A binder for ribosomal protein eL30 from a Candidatus Bathyarchaeota archaeon faced a mixed chemical problem. The site spanned helices, strands and loops, with nonpolar side chains lying among charged ones and exposed backbone groups. A nanobody therefore had to cover greasy surface while leaving polar groups with hydrogen-bond partners.

Target sequence: MSTVEISRSILNAVRTGRVYIGSKSTLKSVMFRRVRLVILAENTPKDLADSISYYCKLAGIPIYIYKGSSIELGRVCGKPFPVSALGIRDPGDSNILELVSMELG

Starting nanobody: QVQLQESGGGLVQPGGSLTLSCAASGYGFIPVRTGWFRQAPGKENEGVAAINAITGKTTYADSVKGRFTISRDNAKDTVYLRMNSLKPEDTAIYYCASRVQGLYGNKVYDYWGQGTQVTVSS

Structure prediction before any mutation:
Amino acid sequence: MSTVEISRSILNAVRTGRVYIGSKSTLKSVMFRRVRLVILAENTPKDLADSISYYCKLAGIPIYIYKGSSIELGRVCGKPFPVSALGIRDPGDSNILELVSMELG
Amino acid sequence: QVQLQESGGGLVQPGGSLTLSCAASGYGFIPVRTGWFRQAPGKENEGVAAINAITGKTTYADSVKGRFTISRDNAKDTVYLRMNSLKPEDTAIYYCASRVQGLYGNKVYDYWGQGTQVTVSS
Repeated sequence: MSTVEISRSILNAVRTGRVYIGSKSTLKSVMFRRVRLVILAENTPKDLADSISYYCKLAGIPIYIYKGSSIELGRVCGKPFPVSALGIRDPGDSNILELVSMELG
Repeated sequence: QVQLQESGGGLVQPGGSLTLSCAASGYGFIPVRTGWFRQAPGKENEGVAAINAITGKTTYADSVKGRFTISRDNAKDTVYLRMNSLKPEDTAIYYCASRVQGLYGNKVYDYWGQGTQVTVSS
């Protein structure tokens, strides 16, 4: 399973599903238990990553660390700005949940 | 530090039913996959049923399909194995195992319970 495959699946989820993009939107979505999966960039600031992780643990929401920077994850999401975090509510036509499950084992 | 506690084992007649419970506790618990395994006398450990916490998909050994049902209750951090139409060959020690996500990163860890005995005999 390659970063290219996961990246294409993330874009598909953004286009066909329900995805919260950005750190504030993602944190809020986790607090309200609206999402099934959180994806963080490798360089997500520690304070932010710790906050999101805390609420994910409380809600039982898995976290996947995308192998790339926020600039790369932003490009993956089809956005002209860096993305440190995103939350997937509905994967749409994507197989992102399956791919993350296989990557985590 | 995840702890798994099985319960619900016992002695039952052929054709009977039992429900096993696997209660998980511990700080930072995010399950990825939880399953039931069994070991009968003189046989190797065998996977029985599993549930993927990320996708929700379930899998079953051919020997138990149609008779056993695995389910999960996230609110209680408990996974159940409902066993119907029990046969003498289902006699085994049943173990719960869970693959959980660590505190940070993409690392996962496997935890096992201590087992619960299920005996099916007249």

Residues are numbered sequentially along each chain, not by an antibody scheme, and every mutation was made in the binder. All structures and binding outcomes were computed, and none was checked by experiment.

## Mutant 1: I54R

In the model, I54R made the binder far less sticky toward the target. Ile54 in CDR2 had packed against target Pro62, Leu97 and Ser101, and its backbone had hydrogen-bonded to target Arg36. The mutant yielded no reliable pose. A long, charged side chain probably suited this largely nonpolar patch poorly.

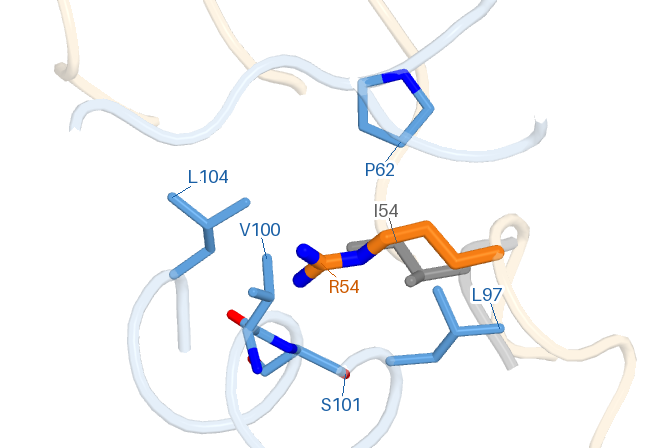
I54R laid onto the earlier pose, with the old side chain gray, the new one orange, and target residues, including Pro62, Leu97 and Ser101, blue. Here and below, any dashes link polar atoms that lie close in one sampled model; the text counts only contacts that most of the models share.

## Mutant 2: V108I

In simulations of the complex, V108I was predicted to bind less favorably than the best design so far. Valine and isoleucine at this CDR3 position both rested against target Leu104. The contacts did not explain the loss, although the extra carbon may have been awkward to accommodate.

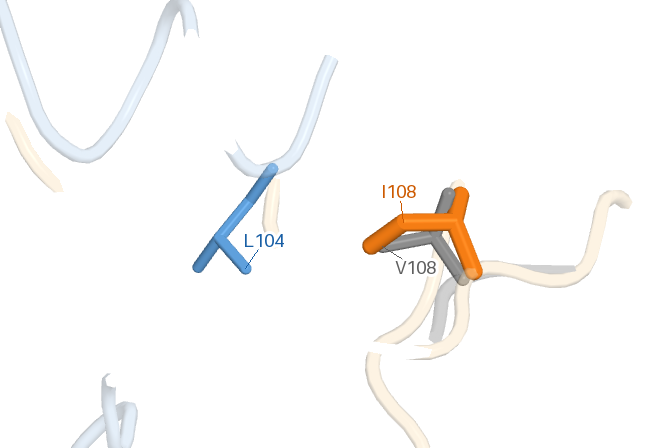
V108I beside target Leu104.

## Mutant 3: I30F

The predicted binding verdict for I30F was steady. Ile30 in CDR1 had lain against target Cys56, Lys57, Ile61 and Pro62. Phenylalanine kept the last two and reached Gly60, while binder Gln101 stopped packing on target Ile63. The patch apparently accepted another large hydrophobe, but the mutation was not retained.

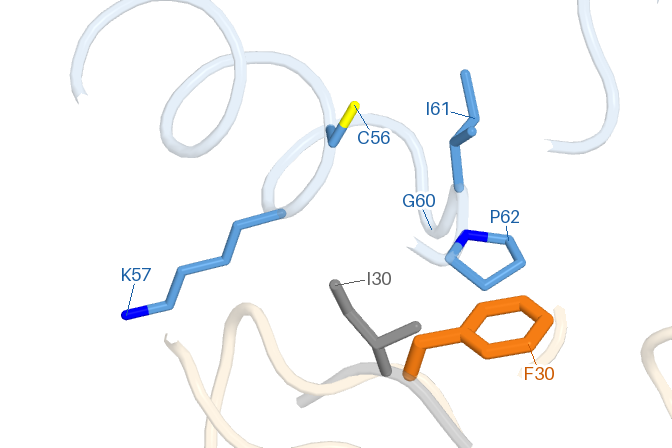
I30F with target Cys56, Lys57, Gly60, Ile61 and Pro62.

## Mutant 4: V32D

V32D rendered the modelled binder much less sticky. Val32 in CDR1 had touched target Leu104, and with aspartate the complex could not be placed with confidence. A carboxylate beside leucine would plausibly shed water without gaining a polar partner.

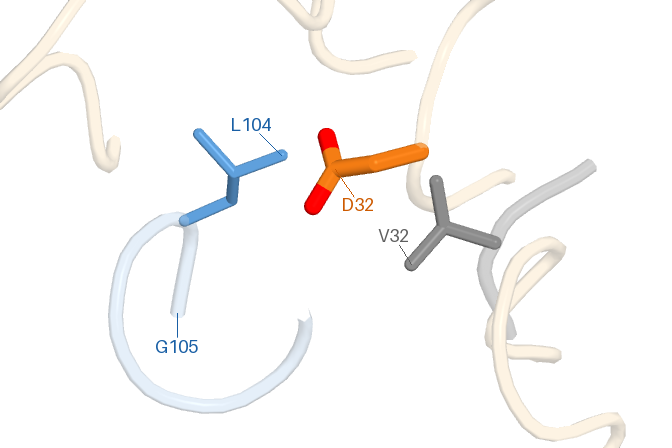
V32D near target Leu104 and Gly105.

## Mutant 5: G105N

The G105N mutant was predicted to bind about as favorably as the best design so far. Glycine and asparagine at this CDR3 position both merely grazed target Ile65, so the amide seemed to add little. Binder Ile54 gained a contact with target Val100, but the mutation was not kept.

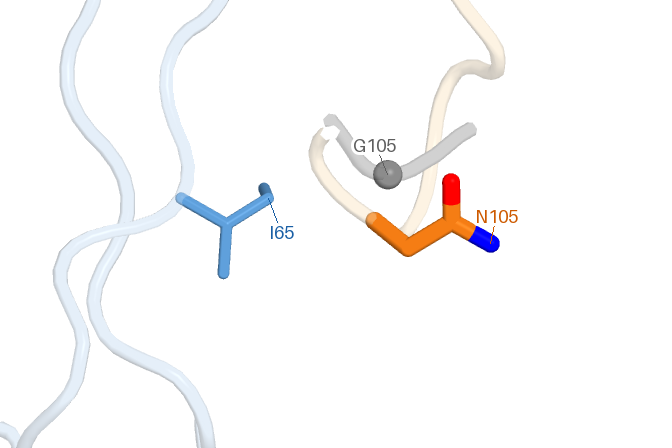
G105N beside target Ile65.

## Mutant 6: I54S

For I54S, computed binding worsened sharply. No dependable pose remained to replace the packing of Ile54 on target Pro62, Leu97 and Ser101. Serine is small and uncharged, so its shared result with arginine suggested that the loss of a fitted hydrophobe mattered in itself.

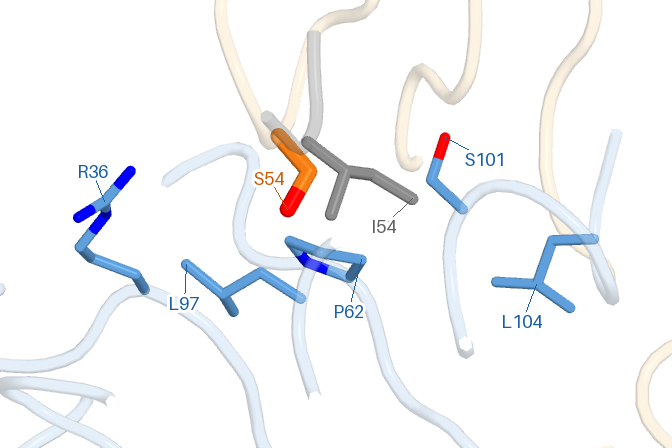
I54S with target Arg36, Pro62, Leu97, Ser101 and Leu104.

## Mutant 7: T55A

T55A left the binder far less sticky in the prediction. Thr55 in CDR2 had sat against target Leu97 and Glu98, whereas the alanine mutant had no trustworthy pose. Threonine's methyl and hydroxyl groups may suit this border between nonpolar and charged surface, and alanine removed both.

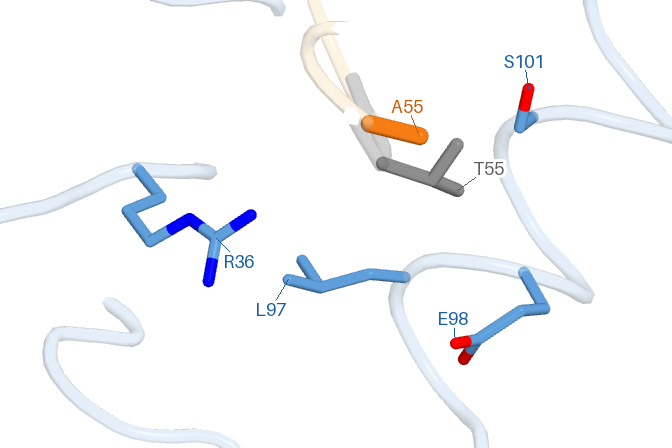
T55A with target Arg36, Leu97, Glu98 and Ser101.

## Mutant 8: V32M

The V32M mutant was computed to bind the target less favorably than the best design so far. Methionine preserved valine's contact with target Leu104, so the contacts gave no clear cause. Together with V32D, the result suggested a preference for a compact, nonpolar side chain.

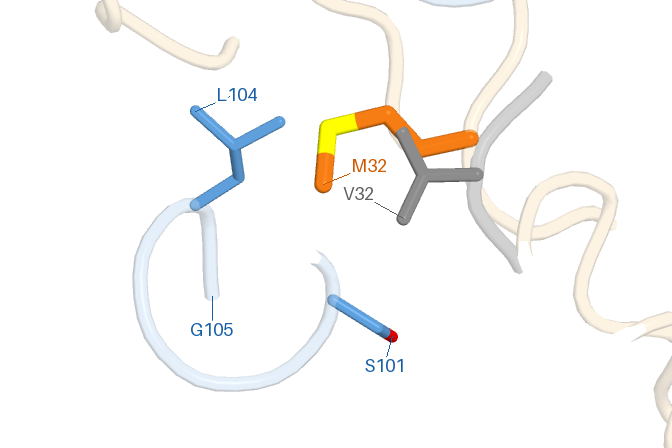
V32M near target Ser101, Leu104 and Gly105.

## Mutant 9: Y109E

The predicted verdict for Y109E was improved binding. Neither tyrosine nor glutamate at this CDR3 position made a lasting contact with the target, although binder Ile30 newly packed on target Gly60. The benefit was presumably indirect, perhaps through loop shape or charge. Y109E was carried forward.

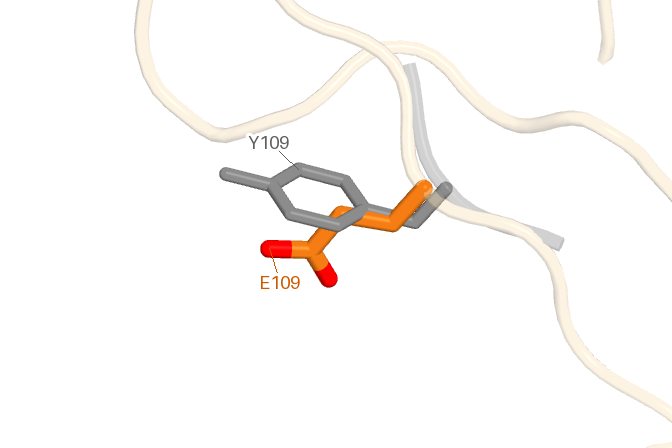
Y109E, with no target residue close enough to be drawn.

## Mutant 10: T55E

In the model, T55E made the binder less sticky. Glutamate kept threonine's contact with target Leu97 but lost that with Glu98, whose like charge may have repelled it. Binder Arg33 also lost its hydrogen bond to the backbone of target Gly105, while binder Arg99 gained packing there. Like alanine, glutamate seemed a poorer fit than threonine.

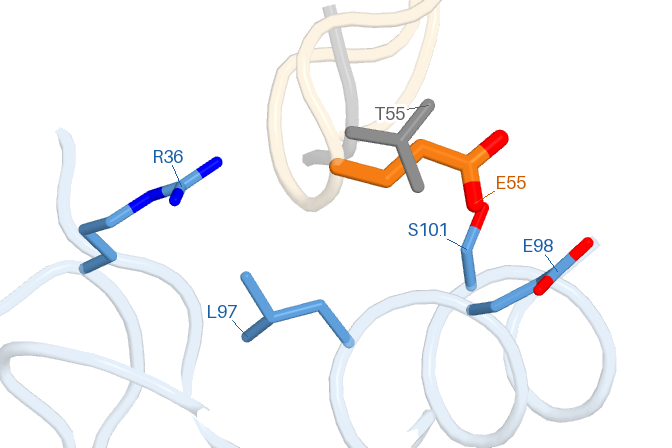
T55E with target Arg36, Leu97, Glu98 and Ser101.

## Mutant 11: G105S

Simulations predicted that G105S would bind more favorably than the best design so far. Serine, like glycine, only brushed target Ile63 and Ile65, and the changes lay elsewhere. Binder Phe29 gained target Lys57, and binder Ile30 exchanged target Pro62 for Cys56 and Ile63. Binder Val32 left target Leu104, and binder Ile54 lost its backbone bond to target Arg36.

Serine may have adjusted the seating of the loops, though the contacts did not show why asparagine had brought no such benefit. G105S was carried forward alongside Y109E.

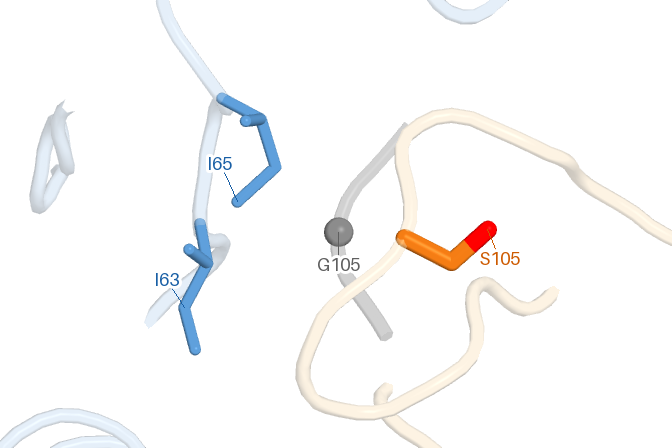
G105S beside target Ile63 and Ile65.

## Mutant 12: N106Y

With N106Y, predicted binding worsened greatly. Asn106 in CDR3 had hydrogen-bonded to the backbone of target Ile65 and packed on Tyr64, Ile65 and Leu104. Tyrosine instead bonded to target Ser53 and lay against Ile63 and Ile65. Binder Tyr104 traded target Leu40 for Asp50 and Ser53, and binder Arg33 lost its bonds to target Ser101. The bulky ring probably displaced an arrangement anchored by the small amide.

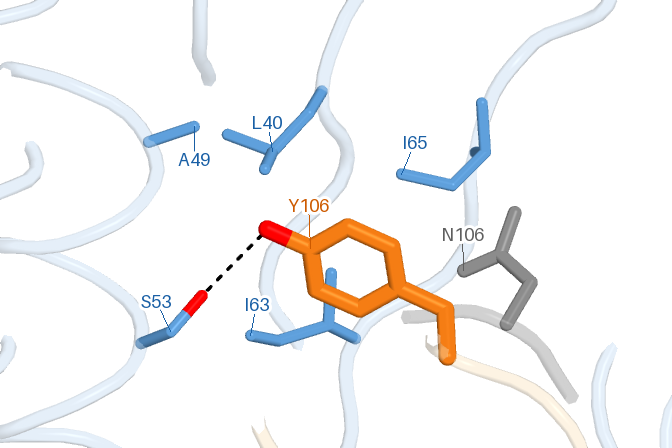
N106Y, with the old binder laid onto the new pose, near target Ser53, Ile63 and Ile65.

## Mutant 13: R33Q

R33Q rendered the modelled binder far less sticky. Arg33 in CDR1 had hydrogen-bonded to target Ser101 and to the backbones of Ser101 and Gly105. Glutamine hardly reached that glycine, and binder Ile30 lost target Gly60. Arginine's length, multiple donors and positive charge likely suited the oxygen-rich end of the target's last helix.

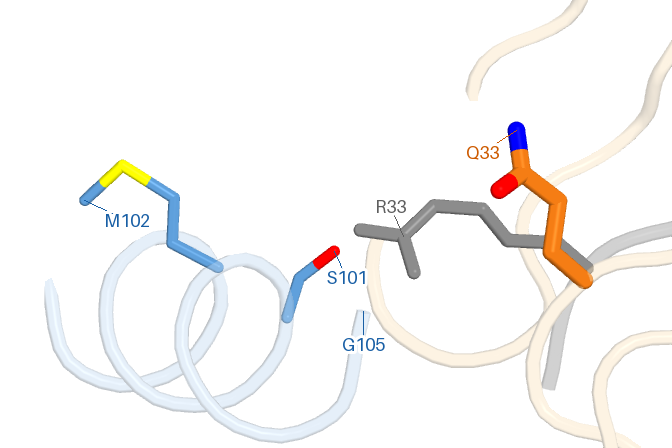
R33Q with target Ser101, Met102 and Gly105.

## Mutant 14: Y104E

From the simulations, Y104E was expected to bind about as favorably as the best design so far. Tyr104 in CDR3 had packed on target Leu40, Ala49 and Ile65 and bonded to the backbones of Ala41 and Glu42. Glutamate kept Ala49, formed a salt bridge with target Lys46 and bonded to Ser53, but pressed against the like-charged Asp50. Gains and losses apparently cancelled, and tyrosine stayed.

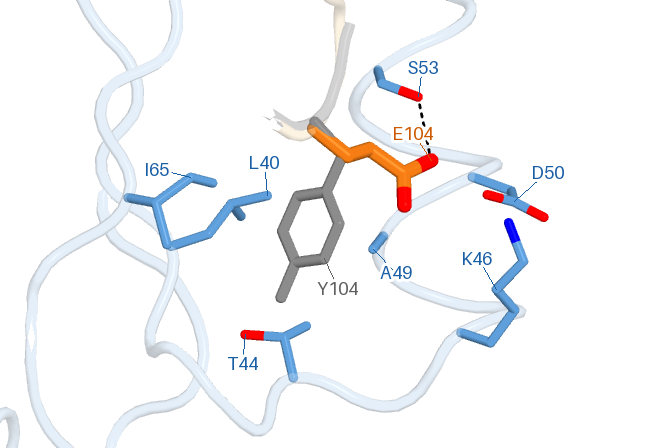
Y104E with target Leu40, Lys46, Ala49, Asp50, Ser53 and Ile65.

## Mutant 15: I54M

The computed verdict for I54M was much worse binding. Methionine retained isoleucine's contacts with target Pro62, Val100 and Ser101 but missed Leu97, and the backbone bond to target Arg36 passed from binder Thr55 to Met54. Binder Phe29 also left target Lys57. With arginine and serine likewise disfavored, the patch seemed to require isoleucine's branched shape as well as its hydrophobicity.

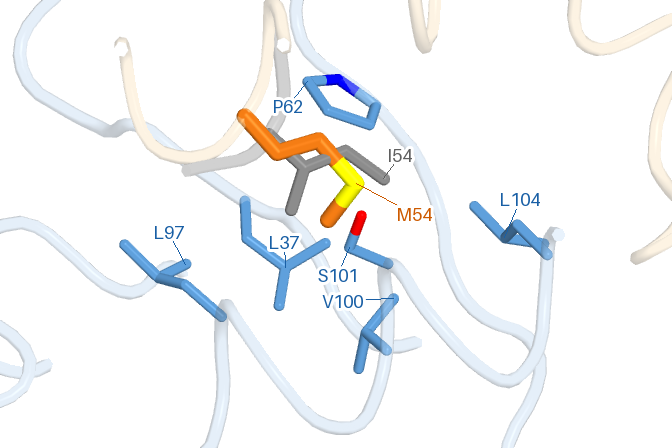
I54M with target Pro62, Leu97, Val100 and Ser101.

## Mutant 16: I30T

I30T made the binder less sticky in the model. Ile30 had covered target Cys56, Lys57, Gly60, Ile61 and Ile63. Threonine hydrogen-bonded to Lys57 but packed only there and on Pro62. Binder Phe29 lost target Lys57, and binder Arg72 lost its bond to target Gly60. Since phenylalanine had been tolerated, reduced nonpolar coverage was the likely cause.

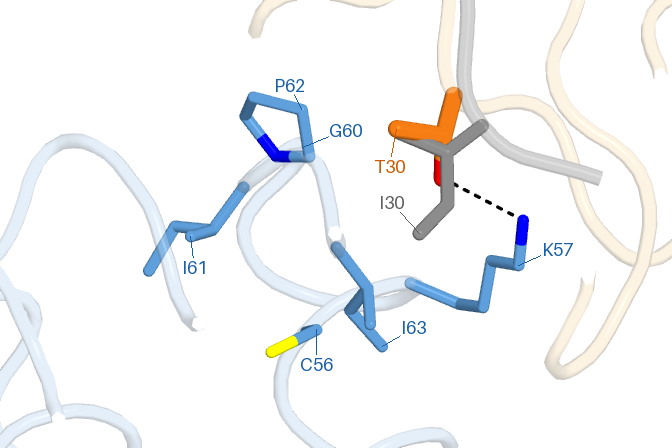
I30T with target Cys56, Lys57, Gly60, Ile61, Pro62 and Ile63.

## The best design and the target's preferences

The best design overall was G105S+Y109E. It was predicted to bind far better than the starting nanobody, with moderate confidence in the modelled interface.

Final sequence: QVQLQESGGGLVQPGGSLTLSCAASGYGFIPVRTGWFRQAPGKENEGVAAINAITGKTTYADSVKGRFTISRDNAKDTVYLRMNSLKPEDTAIYYCASRVQGLYSNKVEDYWGQGTQVTVSS

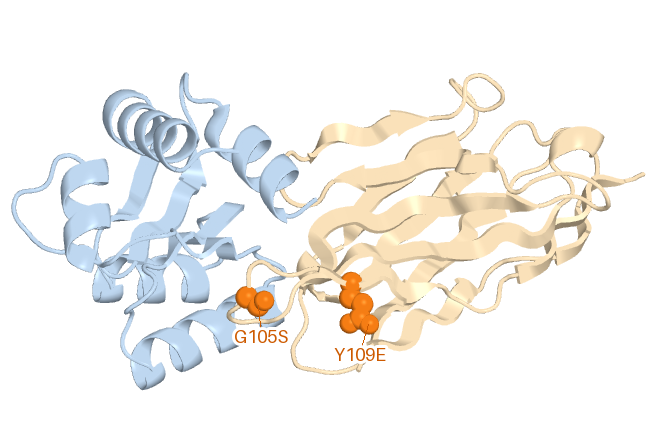
The final complex, with the target pale blue, the binder pale orange and the side chains that differ from the start as orange spheres.

The predictions favored hydrophobic cover on two patches. Binder position 54 needed isoleucine against target Pro62, Leu97 and Val100, with threonine beside it at 55. Position 30 preferred a sizeable hydrophobe, isoleucine or phenylalanine, near target Ile61. Valine was favored over the alternatives tried at binder positions 32 and 108.

They also favored hydrogen bonds to the target's backbone, from binder Arg33 to Ser101 and Gly105 and from binder Asn106 to Ile65. Binder Asn52, Arg72, Arg99 and Gln101 added hydrogen bonds, and binder Asp77 paired with target Lys57, but these positions went untested. Binder position 104 accepted tyrosine or glutamate, and the gains came at the margins, from binder Ser105 and Glu109.

On this computed evidence, the changes to avoid were polar or charged groups on the nonpolar patches, reshaping at binder position 54, alanine or glutamate at 55, a shorter neutral residue at 33 and a bulky ring at 106.